The target is an AlpA family phage regulatory protein from bacteria: MRNRLLRSAVMDQRTPYKRERRRELEKLGLHPPRIMLSARCAVWLEQEVDRWQAALAAGCNESEVRELVGRMVAEREQGKTSA

The starting binder is a nanobody: QVQLQESGGGLVQAGGSLTLSCAVSGLTDSINAIGWFRQAPGKEREFVAAIMIIFGITYYTDSVKGRFTISRDNAKNTVFLQMNSLKPEDTAVYYCAAPSASKRSTVRRLESYDYWGQGTQVTVSS

Co-folded model of the target and the binder:
């Protein structure tokens, strides 16, 4: 299992969505949220992207995907609290 | 609240093409997927194709991949099923369907869909 950080160029290749569409989906809670390493460096966790892509491939609807993304956010917050 | 109406069915010879339409009306704000299903006489209703509206992703049952294309016209709340290279085995009543907004589900399952059209007959002669 990889916990690699993916940059925008890799996200463009892995998904049918470009930067603008990814941003829109993130705002709607339907895409793994970016992590800002700096003001101009956004990355995504590969494990989260893999889970998200698998859900879309399985035909999970919008409600399922929003729940999945919510769990990702909660898992990140749990890690912060534990640390 | 949500109403679905299929059109475009008919009789076509094997190898031919047909385009089905599904007009969606009523309170459509919460519709996030449209599925096509078909039912041949004496058989269970089966999944054909679906589109997830916000994601723009399409799904197909294996037997129609490469022959059928689902698409959407945003301006008219209409979903299309383009059927090419039709076979006698494609003969069925075709239904479009939509889930309720609150239902957590997958688009391939019949049980995911709460709103159904009346169906349109497609007959493919050999």
């Amino acid at each position: 299992m990889r916990n690699r950080l993916l940059r925008s160029a890799v996200m463009d290749q892995r998904t049918p969505y470009k930067r603008e569409r990814r941003r829109e989906l993130e705002k709607l809670g339907l895409h793994p949220p970016r992590i800002m390493l700096s003001a101009r460096c956004a990355v995504w966790l590969e494990q989260e992207v893999d889970r998200w892509q698998a859900a879309l491939a399985a035909g999970c609807n919008e409600s399922e995907v929003r729940e999945l993304v919510g769990r990702m956010v909660a898992e990140r917050e749990q890690g912060k609290t534990s640390a | 609240q949500v109403q679905l109406q299929e059109s475009g069915g008919g009789l076509v010879q094997a190898g031919g093409s047909l385009t089905l339409s599904c007009a969606v009306s009523g309170l459509t704000d919460s519709i996030n997927a449209i599925g096509w299903f078909r039912q041949a006489p004496g058989k269970e209703r089966e999944f054909v194709a679906a589109i997830m509206i916000i994601f723009g992703i399409t799904y197909y049952t294996d037997s129609v991949k490469g022959r059928f294309t689902i698409s959407r016209d945003n301006a008219k709340n209409t979903v299309f099923l383009q059927m090419n290279s039709l076979k006698p085995e494609d003969t069925a009543v075709y239904y479009c369907a939509a889930p309720s907004a609150s239902k957590r589900s997958t688009v391939r399952r019949l049980e995911s869909y709460d709103y159904w059209g009346q169906g349109t007959q497609v007959t493919v002669s050999s």

The site combines helical target residues, including R21, L25, L28, L56 and E62 through V65, with loop residues Y17, L30 and G59 through N61. The nanobody meets it mainly through CDR2 and CDR3, and is numbered sequentially rather than by an antibody scheme. All structures and outcomes here are computed, not measured, so real binding may differ. Each mutant is compared with the parent, the best design so far.

## Mutant 1: S105N

Q: Binder S105, in CDR3, hydrogen bonds to target N61 through both backbone and side chain. Does S105N strengthen the predicted hold on the target?

A: No, predicted binding gets weaker. The asparagine loses those bonds and only grazes the target, while binder T106 and V107 also lose contacts. The larger side chain probably hinders the loop's close approach.

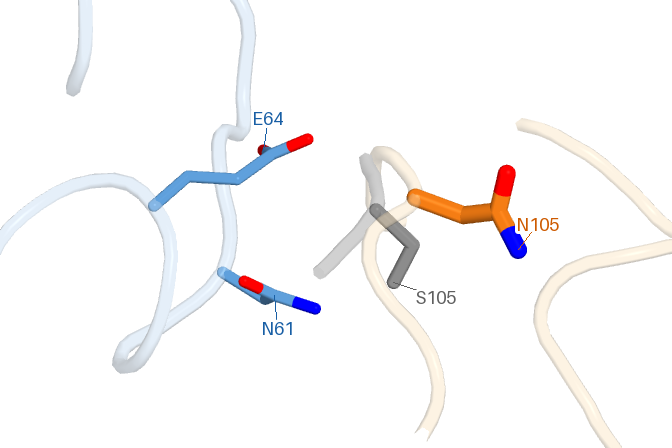
S105N beside target N61 and E64, with the old side chain gray, the new one orange and target residues blue. Throughout, dashed lines are the polar contacts of just the one model drawn; the discussion ignores those that don't recur across predictions.

## Mutant 2: F55D

Q: Binder F55, in CDR2, rests against target L25, L30, L56 and V65, with a backbone hydrogen bond to Y17. Would F55D tighten or loosen the modelled grip?

A: Loosen it. The binder adopts a different pose, with the aspartate touching target Y17 and L56. A short, charged side chain likely suits this hydrophobic patch poorly.

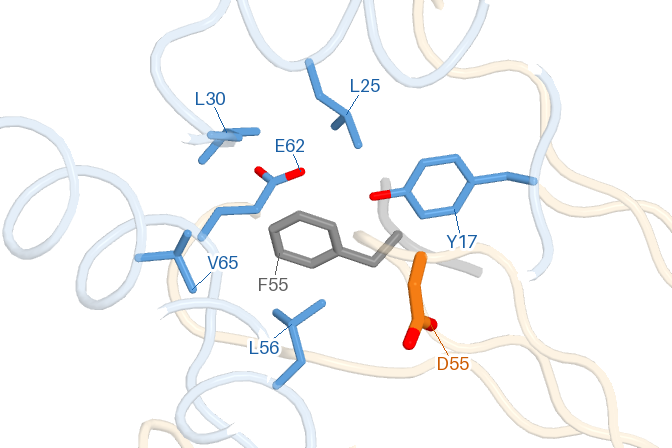
F55D with target Y17, L25, L30, L56, E62 and V65.

## Mutant 3: I54Q

Q: Binder I54, in CDR2, lies against target L28 and L30, and its backbone bonds to R21. Will I54Q let the binder engage more strongly?

A: No, far less strongly, by prediction. No reliable pose emerges, so contacts cannot show why. A flexible amide may cover the two leucines poorly.

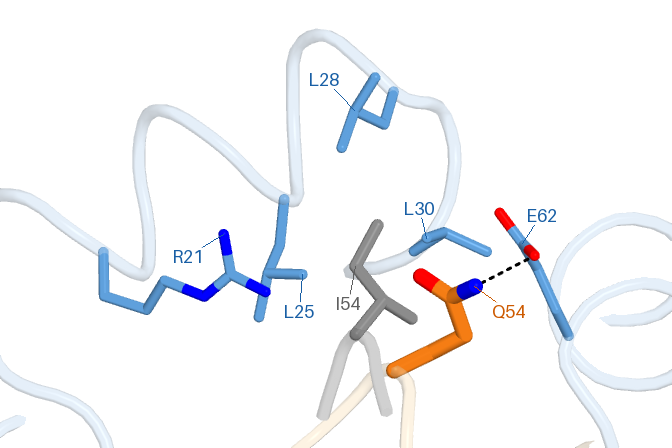
I54Q with target R21, L25, L28, L30 and E62.

## Mutant 4: R104G and T106N

Q: In CDR3, R104 lies along target S63, E64 and E67, forming a salt bridge with E64 but sitting near the like-charged R71. Binder T106 touches target G59 and C60. Assume R104G and T106N are introduced. Is binding predicted to drop?

A: No, it is predicted to stay level, and the parent is kept. The salt bridge and the binder S105 side-chain bond disappear, while binder N106 and R108 gain hydrogen bonds to the target A58 backbone. Gains and losses may cancel.

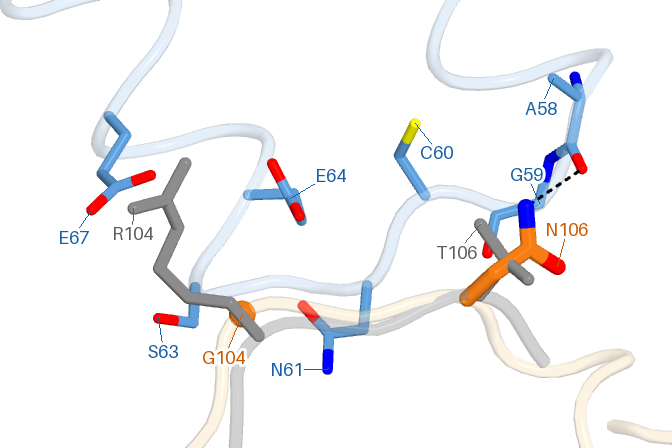
R104G and T106N with target A58 through N61, S63, E64 and E67.

## Mutant 5: Y59S and S102T

Q: Binder Y59, in CDR2, hydrogen bonds to the target L56 backbone and leans on target G59. In CDR3, S102 just brushes target S63. If the parent acquires Y59S and S102T, which way does predicted binding move?

A: Sharply downward, with no dependable pose. Losing the tyrosine's reach is the likelier cause, but this pair cannot separate the substitutions.

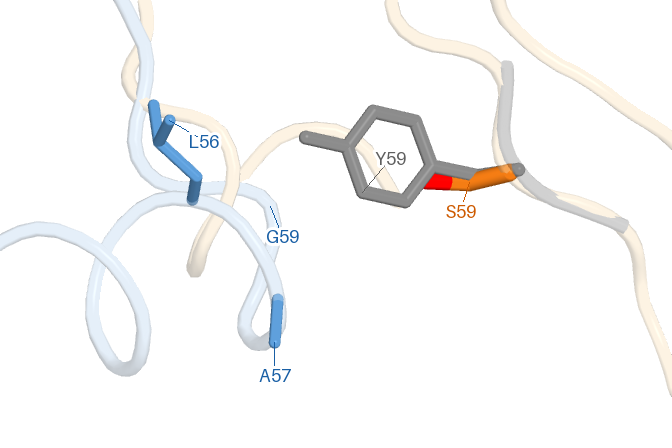
Y59S, laid onto the parent's pose, with target L56, A57 and G59.

## Mutant 6: F55L

Q: Binder F55 spreads its ring across target L25, L30, L56 and V65. Does F55L strengthen the predicted hold?

A: Yes, and this mutant becomes the parent. Leucine keeps target L25, L30 and the Y17 bond. The backbones of binder 54 and 55 now hydrogen bond to target E62, which loses its bond to binder N32. A smaller hydrophobic side chain seems to let CDR2 settle against the glutamate.

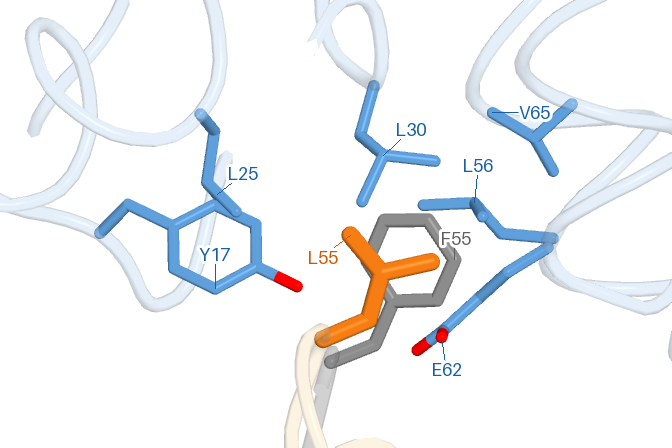
F55L with target Y17, L25, L30, L56, E62 and V65.

## Mutant 7: Y59G

Q: Binder Y59 now touches target L56 and G59, still bonding to the L56 backbone. Would Y59G tighten or loosen the modelled grip?

A: Loosen it greatly, leaving no trustworthy pose. This substitution comes alone, which suggests that the tyrosine's ring, its hydroxyl or both help anchor CDR2.

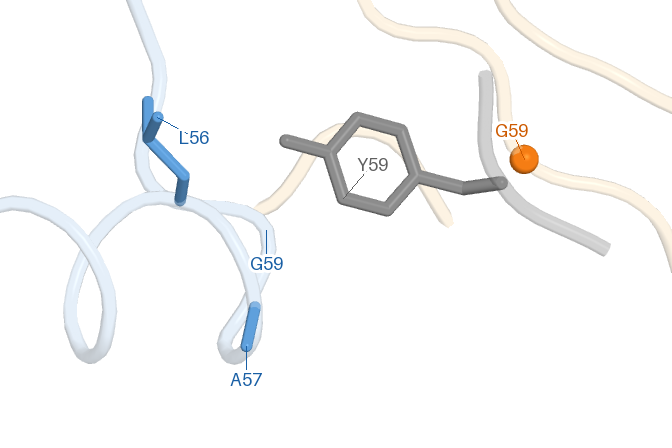
Y59G with target L56, A57 and G59.

## Mutant 8: I54H

Q: Binder I54 now contacts target L30 and E62, with backbone bonds to R21 and E62. Will I54H let the binder engage more strongly?

A: Yes, more strongly in the prediction, and I54H is carried forward. Histidine keeps those contacts, reaches target L28 and adds a side-chain hydrogen bond to E62. The binder I53 backbone also bonds to E62, and binder L55 meets target V65. The ring may cover the leucines while offering a polar edge, a combination glutamine apparently missed in an earlier parent.

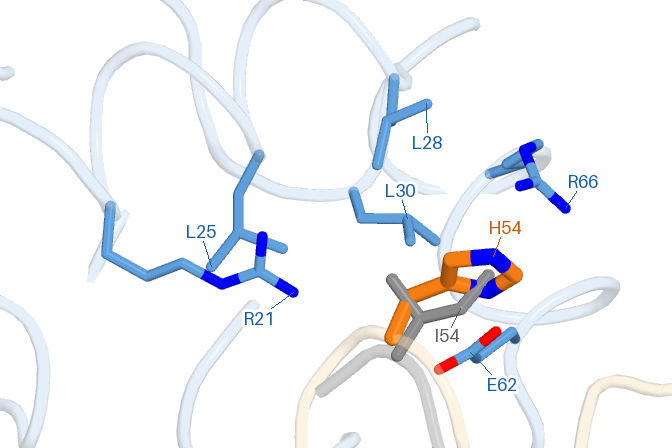
I54H with target R21, L25, L28, L30, E62 and R66.

## Mutant 9: A101L

Q: Binder A101, in CDR3, makes a backbone hydrogen bond to target S63. Assume A101L is introduced. Is binding predicted to drop?

A: Yes, it is predicted to drop. The bond survives and leucine adds no target contact, so the contacts do not explain the loss.

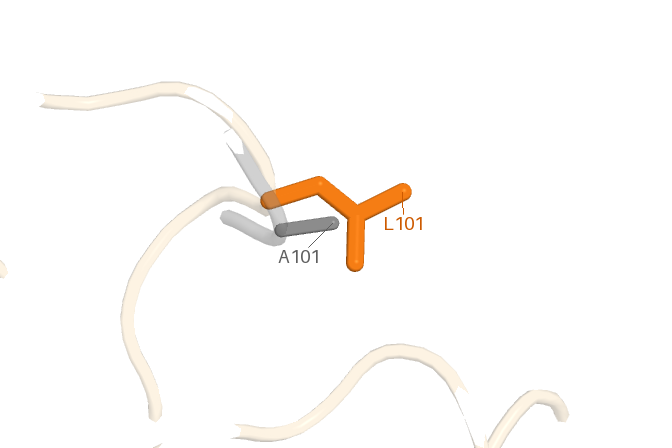
A101L, with no target residue close enough to be drawn.

## Mutant 10: L55E

Q: Binder L55 nestles among target L25, L30, E62 and V65, its backbone bonding to Y17 and E62. If the parent acquires L55E, which way does predicted binding move?

A: Steeply downward, and no pose can be assigned with confidence. Glutamate would probably bury a charge among hydrophobic residues, close to the like-charged target E62.

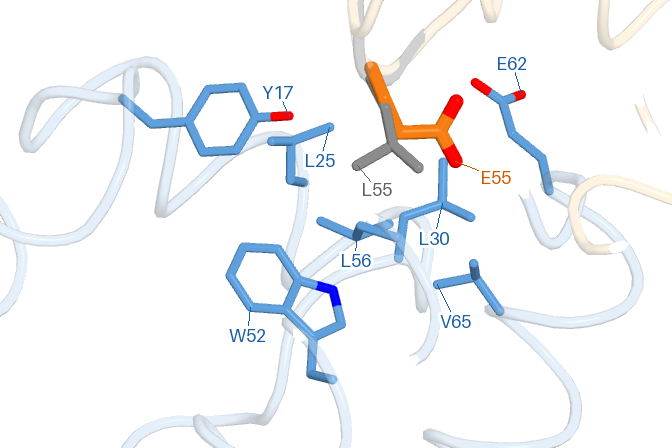
L55E, laid onto the parent's pose, with target Y17, L25, L30, W52, L56, E62 and V65.

## Mutant 11: L55H

Q: Binder L55 offers only hydrocarbon to target L25, L30 and V65. Does L55H strengthen the predicted hold?

A: No, predicted binding gets much weaker. Histidine touches more of the target and hydrogen bonds to E62 and the L30 backbone, but binder I53 loses its bond to target E62, and binder S105 its side-chain bond to N61. Burying a polar ring may cost more than the new bonds repay.

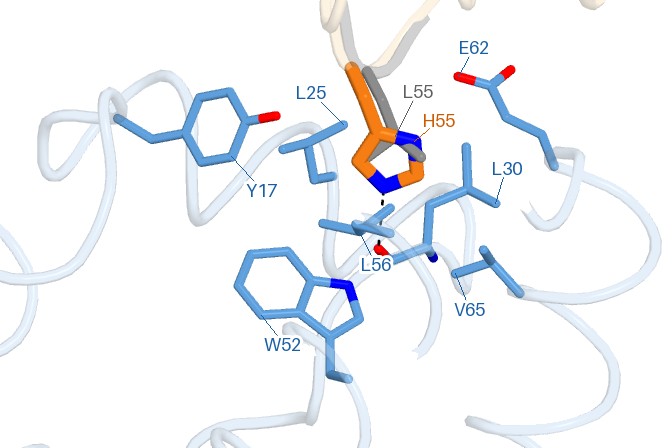
L55H with target Y17, L25, L30, W52, L56, E62 and V65.

## Mutant 12: T106N

Q: Binder T106 sits against target G59. Would T106N alone tighten or loosen the modelled grip?

A: Neither, likely, so threonine stays. Asparagine keeps that contact and again bonds to the target A58 backbone. The bond may merely replace one with water.

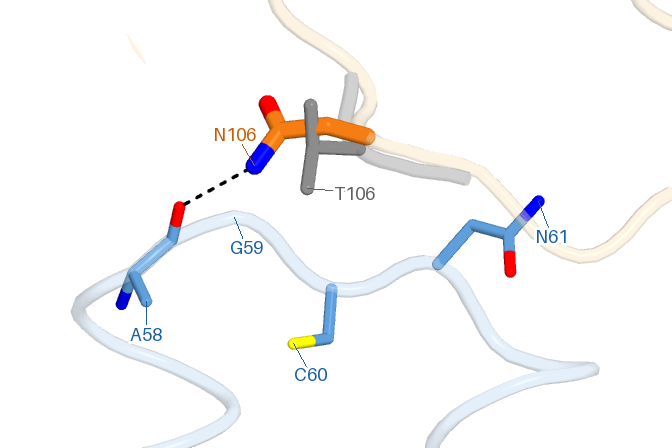
T106N with target A58, G59, C60 and N61.

## Mutant 13: L55Y

Q: Binder L55 fits between target L25, L30, E62 and V65. Will L55Y let the binder engage more strongly?

A: No, the prediction is for much weaker engagement. Tyrosine hydrogen bonds to target W52 and the L30 backbone, but binder 53 and 55 lose their backbone bonds to target E62. Binder M52 also leaves E62, and binder N32 loses a bond to target S63. The bulky ring probably pushes CDR2 out of place.

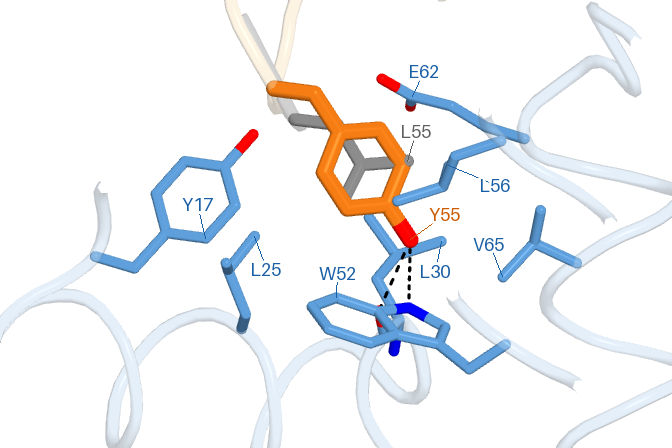
L55Y with target Y17, L25, L30, W52, L56, E62 and V65.

## Mutant 14: M52L and S105G

Q: Binder M52, in CDR2, touches target N61 and E62, while binder S105 bonds to N61 by backbone and hydroxyl. Assume M52L and S105G are introduced. Is binding predicted to drop?

A: No, it is predicted to rise, and both pass into the parent. Leucine keeps methionine's contacts. Glycine retains the backbone pairing with target N61 and gains a bond to E64, while the binder K103 backbone bonds to target S63. CDR3 may now sit closer, though neither substitution can be credited alone.

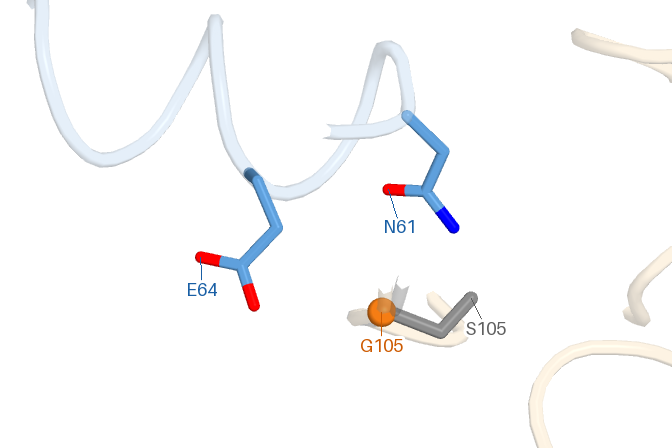
S105G with target N61 and E64.

## Mutant 15: I53T and G105Q

Q: The backbone of binder I53, in CDR2, bonds to target E62, and that of binder G105 to target N61 and E64. If the parent acquires I53T and G105Q, which way does predicted binding move?

A: Far downward. Threonine keeps its bond, but glutamine loses target E64 and the backbone pairing, though it still bonds to N61. Binder L52, I57 and K103 lose contacts too. Crowding at 105 would echo S105N, but I53T may contribute.

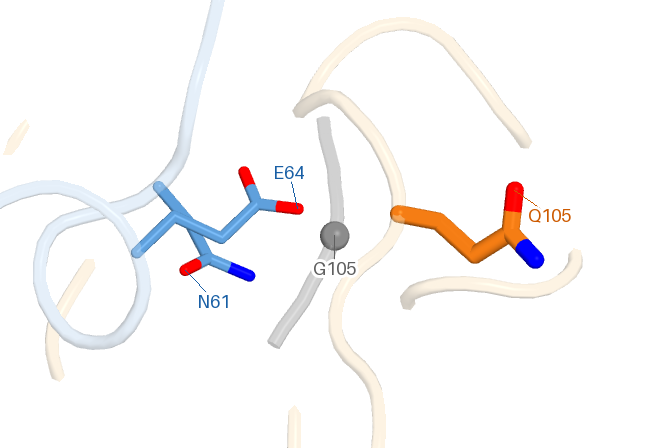
G105Q with target N61 and E64.

## Mutant 16: S102Q

Q: Binder S102 only skims target S63. Does S102Q strengthen the predicted hold?

A: No, predicted binding stays roughly where it was, and serine remains. Glutamine makes the same faint contact, so its extra length apparently finds no partner.

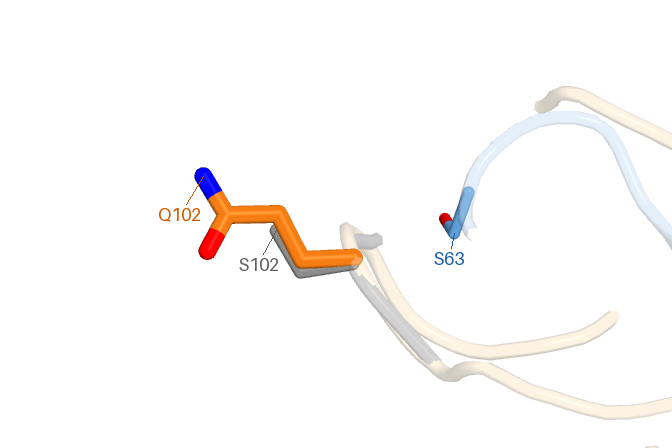
S102Q with target S63.

## Mutant 17: L55Y and G105Y

Q: Binder L55 contacts target Y17, L25, L30, E62 and V65, while binder G105 bonds to target N61 and E64. Would L55Y with G105Y tighten or loosen the modelled grip?

A: Loosen it severely, with no credible pose. Both rings may crowd tight spaces, but L55Y alone already fares badly, so the share of G105Y is unknown.

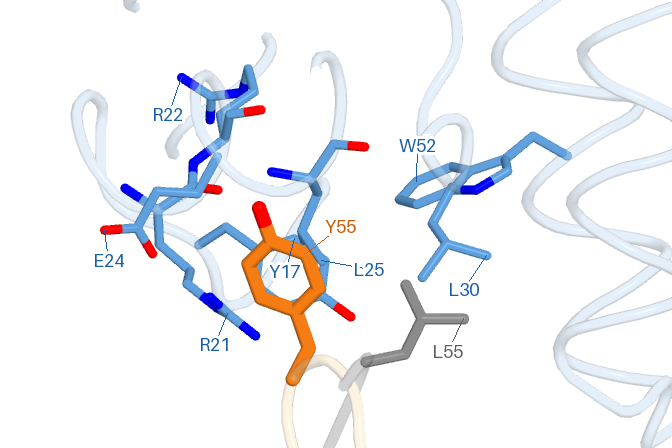
L55Y, laid onto the parent's pose, with target Y17, R21, R22, E24, L25, L30 and W52.

## Mutant 18: S102H

Q: Binder S102 lies just within reach of target S63. Will S102H let the binder engage more strongly?

A: No, about as strongly in the model, and the parent stands. Histidine hardly meets S63 either, suggesting a tolerant position at the rim.

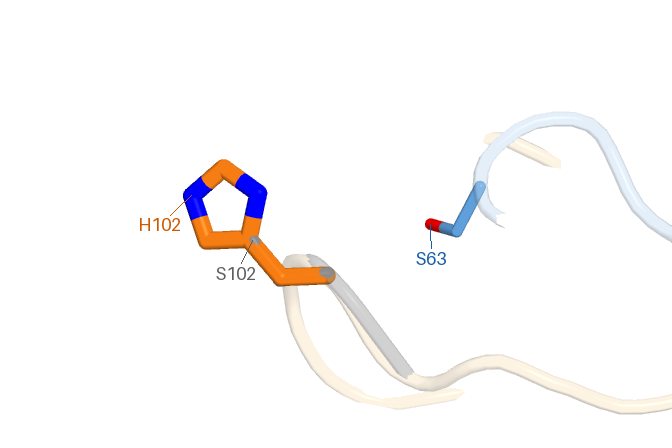
S102H with target S63.

## Mutant 19: I57L

Q: Binder I57, in CDR2, rests on target L56. Assume I57L is introduced. Is binding predicted to drop?

A: No, it is predicted to stay level, so isoleucine is retained. Leucine makes the same contact, and the branching of the side chain seems to matter little.

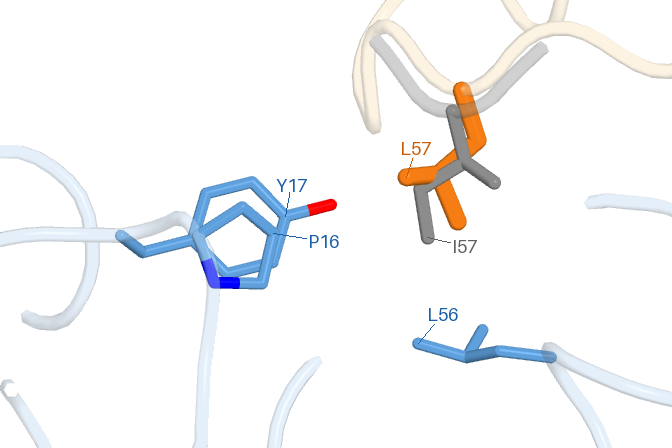
I57L with target P16, Y17 and L56.

## What the target wants

The best design carries M52L, I54H, F55L and S105G. It has a confidently modelled interface and is predicted to bind far better than the start.

Its sequence is: QVQLQESGGGLVQAGGSLTLSCAVSGLTDSINAIGWFRQAPGKEREFVAAILIHLGITYYTDSVKGRFTISRDNAKNTVFLQMNSLKPEDTAVYYCAAPSASKRGTVRRLESYDYWGQGTQVTVSS

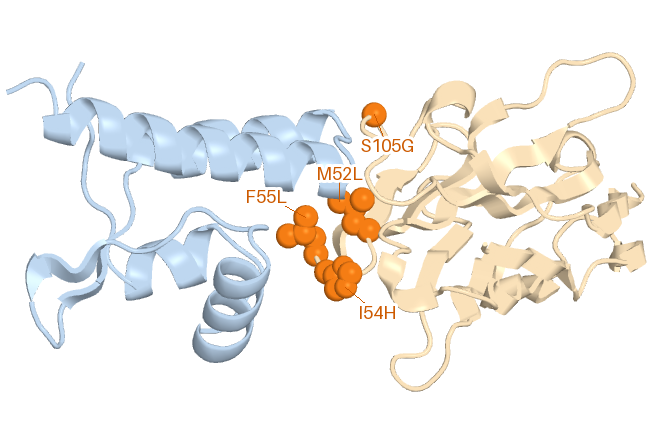
The final complex, with the target pale blue, the binder pale orange and side chains that differ from the start as orange spheres.

In CDR2, the predictions favor a compact hydrophobic side chain at binder 55, facing target L25, L30 and V65. Leucine beats phenylalanine, while acids and polar rings fare badly. They favor histidine at binder 54, covering target L28 and L30 and bonding to E62, which also holds the backbone of binder 53 through 55. Tyrosine is worth keeping at binder 59, against target L56 and G59.

In CDR3, the predictions favor close backbone contact with target G59, N61, S63 and E64. That appears to need a small residue at binder 105, with glycine succeeding alongside M52L. Alanine is preferred to leucine at binder 101, whereas binder 57, 102 and 106 accept some variation without gain. Above all, the predictions argue against adding bulk or buried polar groups for extra contacts at the expense of these backbone hydrogen bonds.